# Side-chain replacements in a minibinder against a probable nicotinate-nucleotide adenylyltransferase

Target, a probable nicotinate-nucleotide adenylyltransferase from Lachnospiraceae: MEMRQQKIGIMGGTFDPIHYGHLLIAQSAADEFQLDKVLFVPTGKSPHKQEELVTDAEKRCHMVKLAIASNEKFCFCDMEVKNQGVNYTYATLEKLWKLYDDSRLYFIMGGDSLKDFSSWREPGLICKYAVILAAVRDEMAGLEMRETIEELSELYQAKIHMLHSPNFSVSSRSIRERLKKNHSVRYLVPDEVREFIYREKIYTGGIL

Starting binder, 80 residues: EKEYTIEEMAELFAENPELVKDLRAYAAQQGAFSSERIKELAKNGSVEEIAELLKELFDDEEGEYYFDVQEIVREYLREQ

Structure prediction before any mutation:
Amino acid sequence: MEMRQQKIGIMGGTFDPIHYGHLLIAQSAADEFQLDKVLFVPTGKSPHKQEELVTDAEKRCHMVKLAIASNEKFCFCDMEVKNQGVNYTYATLEKLWKLYDDSRLYFIMGGDSLKDFSSWREPGLICKYAVILAAVRDEMAGLEMRETIEELSELYQAKIHMLHSPNFSVSSRSIRERLKKNHSVRYLVPDEVREFIYREKIYTGGIL
Amino acid sequence: EKEYTIEEMAELFAENPELVKDLRAYAAQQGAFSSERIKELAKNGSVEEIAELLKELFDDEEGEYYFDVQEIVREYLREQ
């Protein structure tokens, strides 16, 4: 009897907040590579000493859960926020590779990050544990990315693919800045996330 | 656990090239500072230059760089 290998996407980030850009990339990966699920893996710690720097990890995790709740393929994973040390992608992927030893892992990253990938910690192990999906912003970036993919694939004996998704150029930082100005973020984040941000007064000086 | 000041971290980075390599790997993964800026630091960073880079890094609202750099320093010191 043959067991079908599961295909699991790994979507990491601070998600401060999660927004449609993240969701579009994850859905595009699931569609293009026929993923069975995508794990959303928030990074970063509770902010006892970092309250001025990063939103509390519990609130960021809750926003992720709200954003993905209606999608049966999207799953929440808290392993990085629970990790005591610094989160390096190779180590997270190693743990997932061992946990999901009957699955093929697909690590989703921004294409802009590929040019610095060789400087990451243990890029060879990352490529051992996962197929790399590099999100493309536009046609110009796609042409430049092909050369980088070719170089990295040869260097690390890696499987690296371009990931095409609808272009969404608004960042979490831009969303936080809009909220500080009392501008709406409707249509930038799911409504449940937007409502949670307002209710908890995250990123704002008292919106509503 | 000990929380290091920016000046204390800058002194440790200036004295320990392996610790700078850890900062570089972390920064590259986070997309903070270009590899070129971190490489400049590794070559000839005075304590003052490193302190200014850390201040710039910690002013970035996109990440948890302060907490993570603290932990990078702690992990390095535990291993020596």

The site spans target loops around Lys45, Val86 and Trp120, and helical positions including Asp116, Arg173 and Arg176. The binder meets it with helices 2, 3 and 5 and the loop preceding helix 5. All structures and binding effects are computed, and none has been tested experimentally.

Each mutant is built on and compared with the reference, the best design so far. Replacements are always in the binder.

## 1. D22W + A25V + E62H

D22W + A25V + E62H ranks far worse, with no reliable bound structure. In the reference, binder Asp22 grazes target Tyr88 and Arg121, Ala25 packs against target Arg121, and Glu62 forms a salt bridge with target Arg176. Crowding near Arg121 or loss of the charge pair could be responsible.

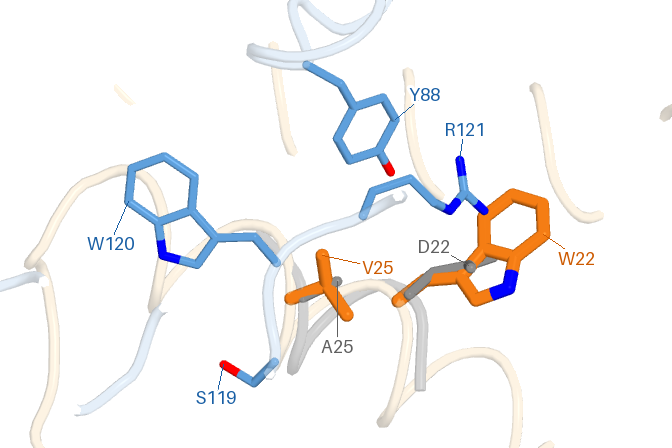
A25V and D22W near target Tyr88, Trp120 and Arg121, with old side chains gray, new ones orange and target residues blue. Only one of the repeated predictions is pictured each time, with dashes for its possible hydrogen bonds; the text counts only contacts that most of the models share.

## 2. E3K + Q29Y

E3K + Q29Y is much less likely to bind, and the model cannot place it confidently. Binder Glu3 has no persistent contact, whereas Gln29 hydrogen-bonds to the backbone of target Asn87 and Thr89 and packs against Tyr88 and Trp120. An aromatic ring may fit poorly in this enclosed position.

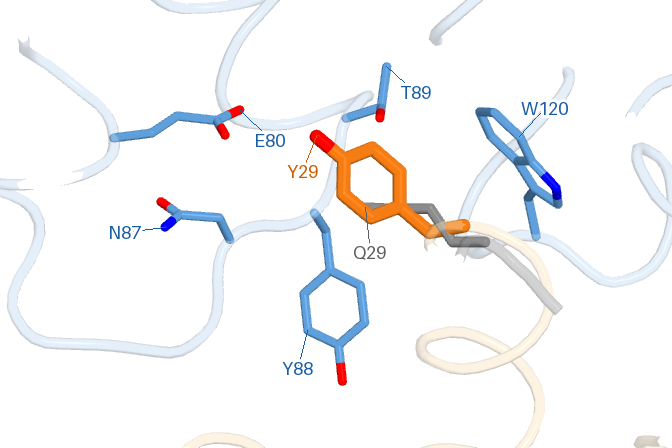
Q29Y, overlaid on the reference pose, near target Asn87, Tyr88, Thr89 and Trp120.

## 3. R24V + I72F

With R24V + I72F, predicted binding is sharply reduced. Binder Arg24 only brushes target Ser119, as Ile72 does target Val86 and Tyr88. These light contacts do not explain why the mutant lacks a dependable pose.

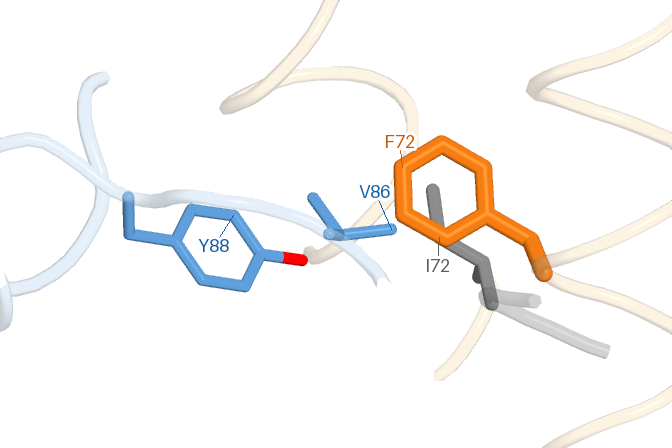
I72F beside target Val86 and Tyr88.

## 4. Y66E

Y66E leaves predicted binding essentially unchanged and is not retained. Neither residue at this helix 5 position touches the target consistently. Elsewhere, binder Gln29 gains a hydrogen bond to target Thr89, while Glu64 and Asp68 lose packing against target Gly44 and Val86, respectively.

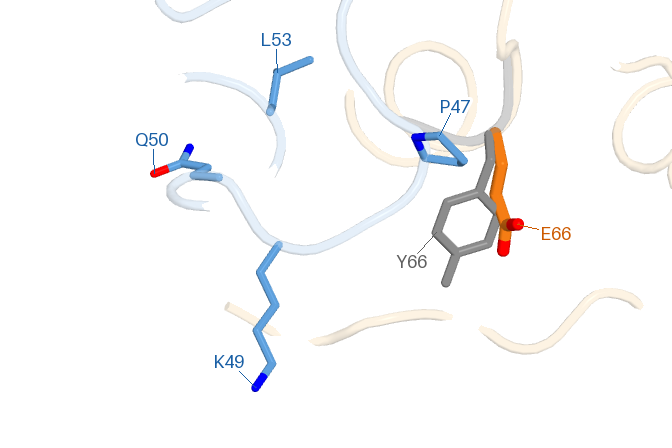
Y66E with target Pro47, Lys49, Gln50 and Leu53.

## 5. A28P + E64S

A28P + E64S ranks far below the reference and yields no trustworthy complex. Binder Ala28 packs against target Ser119 and makes a backbone hydrogen bond to Trp120, while Glu64 reaches target Gly44 and the Lys45 backbone. Proline could distort helix 2, and serine may be too short to reach the loop.

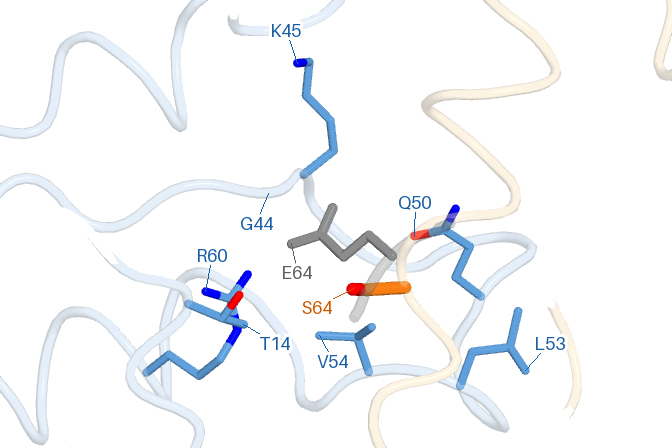
E64S, overlaid on the reference pose, near target Thr14, Gly44, Lys45 and Arg60.

## 6. D60Q

D60Q is expected to enhance affinity and becomes the reference. Binder Asp60, in a loop, grazes target Arg173, and Gln60 has no lasting contact. The gain may be indirect: binder Ile72 now packs against target Val86 and Glu75 hydrogen-bonds to its backbone, although Asp68 loses Val86 and Glu64 loses target Gly44.

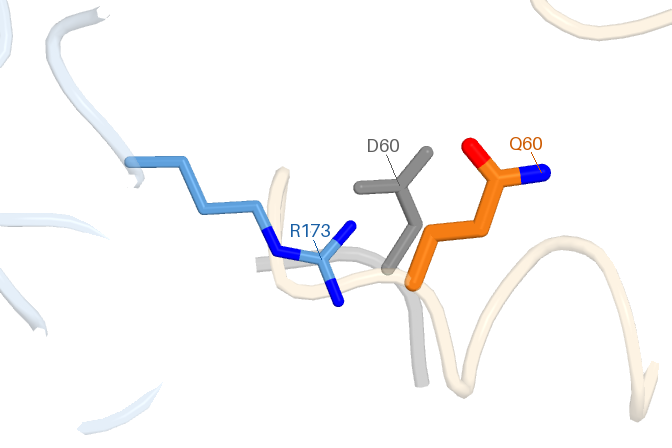
D60Q near target Arg173.

## 7. Y26L + F33Y + S35E

Y26L + F33Y + S35E is expected to reduce affinity greatly, and its placement is uncertain. Binder Tyr26 packs against target Val86, while Phe33 and Ser35 lightly touch target Asp116. Leucine may cover Val86 less well, and Glu35 could be repelled by Asp116, but the effects cannot be separated.

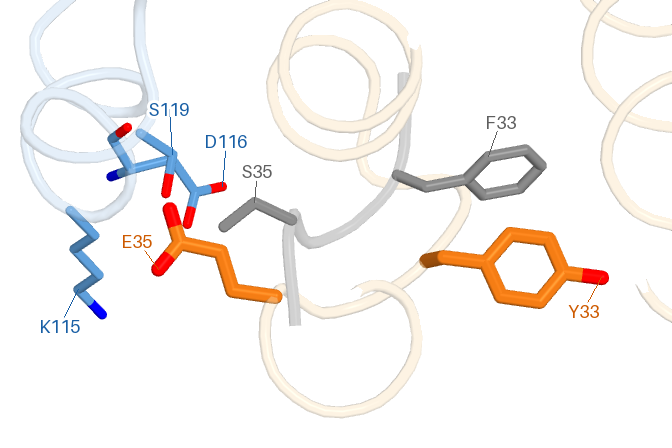
S35E and F33Y, overlaid on the reference pose, near target Lys115, Asp116 and Ser119.

## 8. A25K + F67I

A25K + F67I ranks much worse, without a well-defined pose. Binder Ala25 lies against target Arg121, where lysine would add bulk and like charge. Binder Phe67 packs against target Ser46, Pro47 and Leu53, a surface that isoleucine may cover poorly.

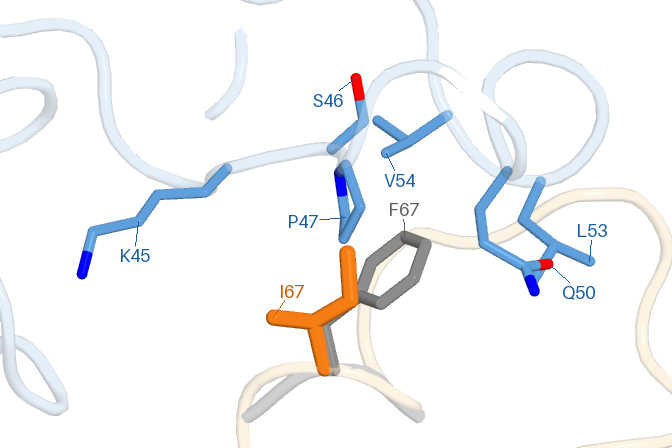
F67I, overlaid on the reference pose, near target Ser46, Pro47 and Leu53.

## 9. Q29E + E64M

Q29E + E64M improves predicted binding, and both replacements are carried forward. Binder Glu29 keeps the packing against target Tyr88 and Trp120 and hydrogen-bonds to both the backbone and side chain of Thr89, giving up Asn87. Glutamate preserves the shape of glutamine while offering stronger hydrogen-bond acceptors.

At binder position 64, methionine trades a hydrogen bond to target Thr14 for packing against Thr14 and Pro47, which suits a flexible nonpolar chain. Binder Ser35 also gains a hydrogen bond to target Asp116, and Glu61 moves away from target Glu177 and pairs with Arg176. Neither replacement can be credited alone.

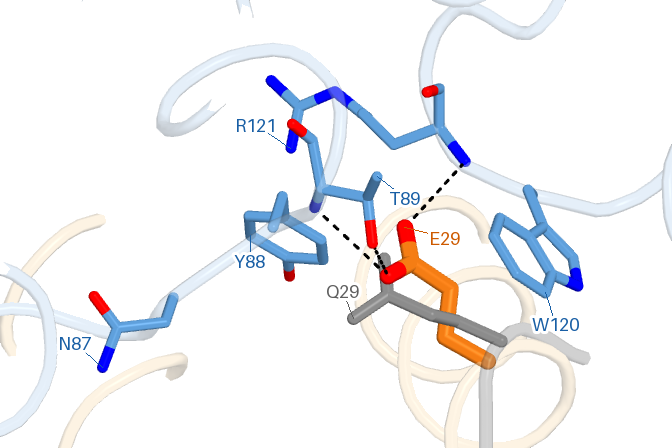
Q29E among target Tyr88, Thr89, Trp120 and Arg121.

## 10. E61A + F67L + E71H

Predicted binding falls steeply with E61A + F67L + E71H. Binder Ala61 loses the salt bridges to target Arg173 and Arg176 and merely grazes Val54. Leu67 still packs against target Pro47, and His71 keeps target Val86 but loses Gly85. The lost charge pairing is the most evident suspect, though it is not isolated.

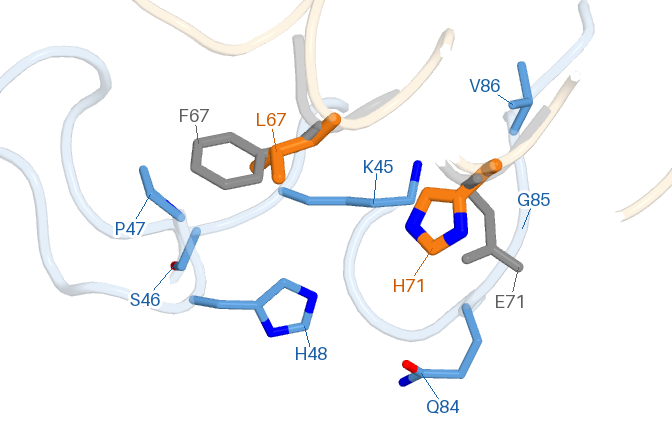
F67L and E71H near target Pro47, Gly85 and Val86.

## 11. Q30E

Q30E ranks worse. Neither side chain at this helix 2 position contacts the target steadily, so the contacts offer no explanation. A further negative charge beside binder Glu29 may be unfavorable.

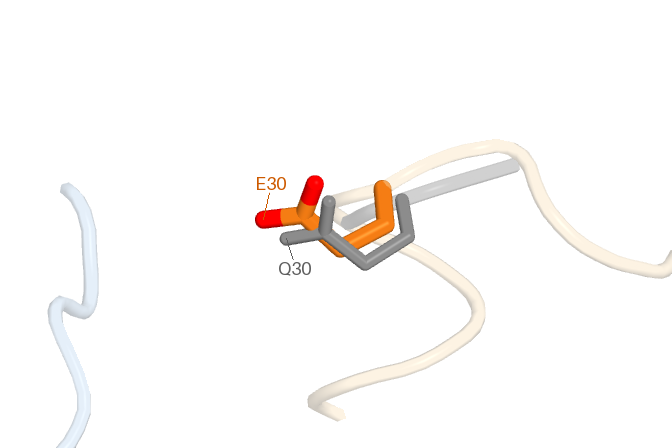
Q30E, with no target residue close enough to be drawn.

## 12. E29W + I72S

By the model, E29W + I72S is far less likely to bind, and no convincing pose emerges. Tryptophan removes the carboxylate that bonds to target Thr89, and serine removes the isoleucine that packs against target Val86. Together with the Tyr29 mutant, this suggests that large rings do not suit binder position 29.

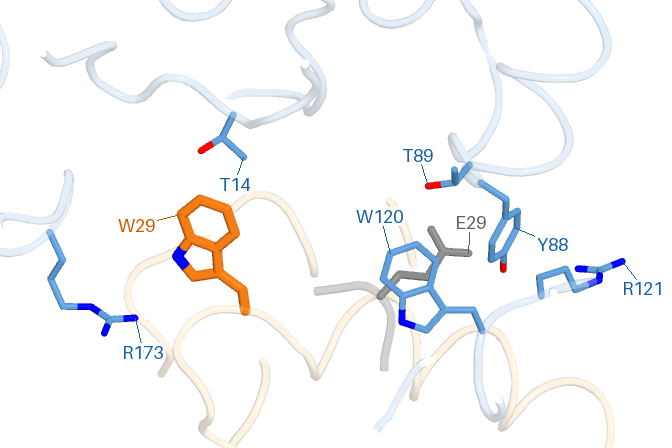
E29W, overlaid on the reference pose, near target Tyr88, Thr89 and Trp120.

## 13. A28R

A28R strongly reduces predicted binding and leaves the pose unresolved. Binder Ala28 packs directly against target Ser119. This single replacement suggests that helix 2 approaches too closely here to accommodate a long, charged side chain.

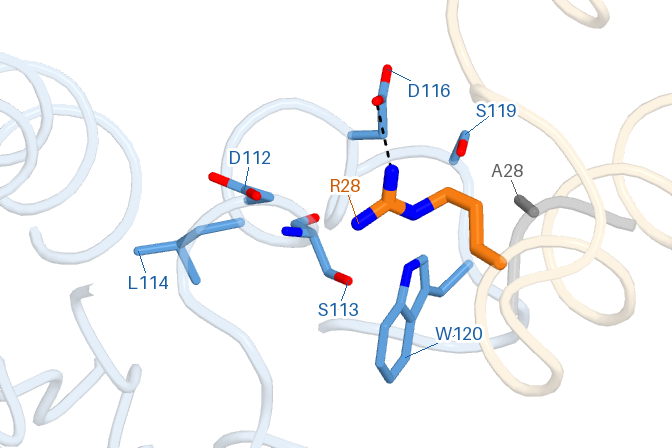
A28R near target Asp116, Ser119 and Trp120.

## 14. A25G + Y66E

A25G + Y66E ranks better and becomes the reference. Binder Ala25 packs against target Trp120 and Arg121, whereas Gly25 only brushes Ser119 and Trp120. Position 66 remains without steady contact. Y66E was neutral on an earlier reference, which tentatively points to glycine. Removing the methyl group may relieve crowding, consistent with the poor ranks of the Val25 and Lys25 mutants.

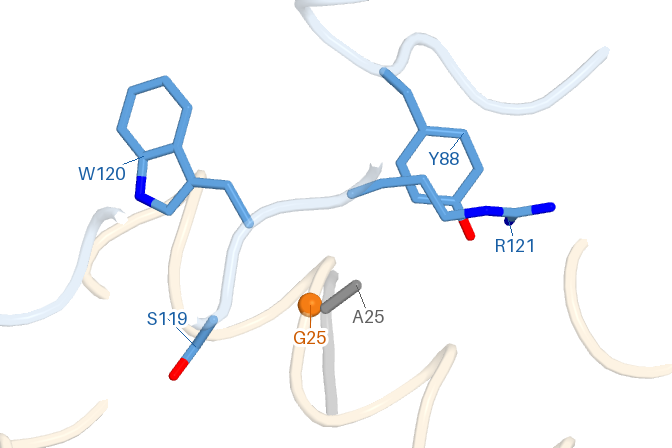
A25G beside target Ser119, Trp120 and Arg121.

## 15. E3K + I38L + E62D

E3K + I38L + E62D is more likely to bind, by the model, and all three replacements are kept. Binder Lys3 has no stable contact, and Leu38 packs against target Asp116 as isoleucine did. Binder Glu62 lay near the like-charged target Asp16. The shorter Asp62 hydrogen-bonds to target Ser46 through both backbone and side chain, although it approaches target Asp56.

Binder Met64 also gains packing against target Arg60, and Asp68 against target Val86. The Ser46 bonds are a plausible, unproven source of the gain. Tolerance of Lys3 here further implicates Tyr29 in mutant 2.

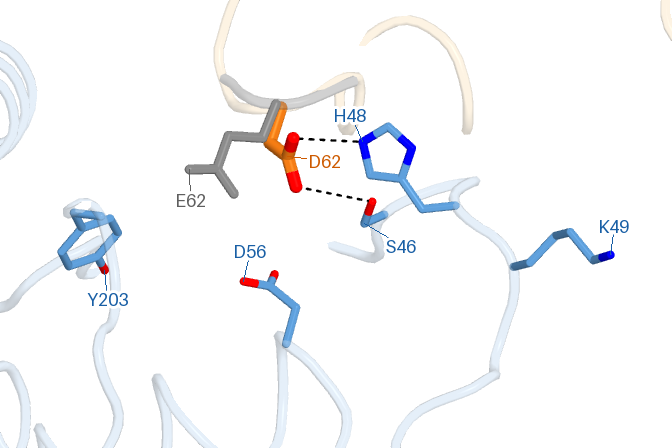
E62D near target Ser46, His48 and Asp56.

## 16. F67Y + E71D

F67Y + E71D is expected to reduce affinity. Binder Tyr67 hydrogen-bonds to the backbone of target Lys45 and packs against Gly44 and Lys45, leaving Pro47. Binder Asp71 exchanges packing against target Val86 for a salt bridge with Lys45. The pose shifts: binder Glu61 keeps a backbone hydrogen bond in place of its salt bridge to target Arg176, and Ser35 loses target Lys115. The new polar contacts apparently do not compensate.

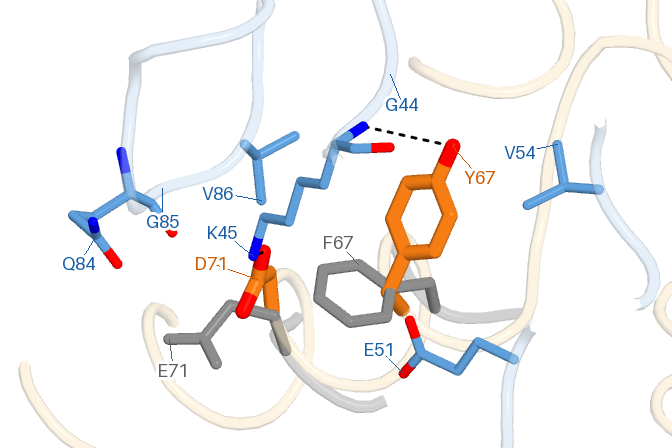
F67Y and E71D near target Gly44, Lys45 and Val86.

## Resulting design and target preferences

The best design is mutant 15: EKKYTIEEMAELFAENPELVKDLRGYAAEQGAFSSERLKELAKNGSVEEIAELLKELFDQEDGMYEFDVQEIVREYLREQ

It carries E3K + A25G + Q29E + I38L + D60Q + E62D + E64M + Y66E, ranks far better than the start and has a confidently predicted interface.

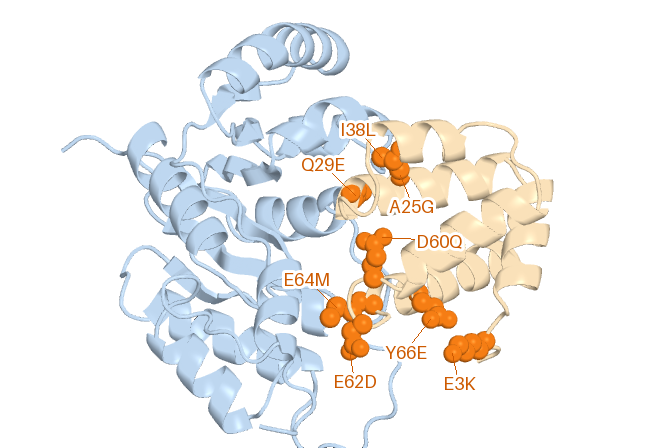
The final complex, with the target pale blue, the binder pale orange and side chains that differ from the start as orange spheres.

On helix 2, the predictions favor small residues at binder positions 25 and 28 and glutamate at 29, bonded to target Thr89 and the Arg121 backbone and packed against Trp120. Binder Asp22 pairs with target Arg121, and Arg24 hydrogen-bonds to target Ser119. On helix 3, Ser35 and Leu38 meet target Asp116.

In the binder loop, the favored design has a neutral Gln60, Glu61 paired with target Arg176, and Asp62 bonded to target Ser46. Nonpolar Met64 and Phe67 cover the target loop from Gly44 to Pro47, while binder Tyr26, Asp68 and Glu71 pack around target Val86.

The predictions disfavor arginine at binder position 28 and glutamate at 30. With less certainty, because the replacements came in combination, they also disfavor bulk at 25, proline at 28, aromatic rings at 29, loss of the acid at 61, and trading the packing at 67 and 71 for polar contacts.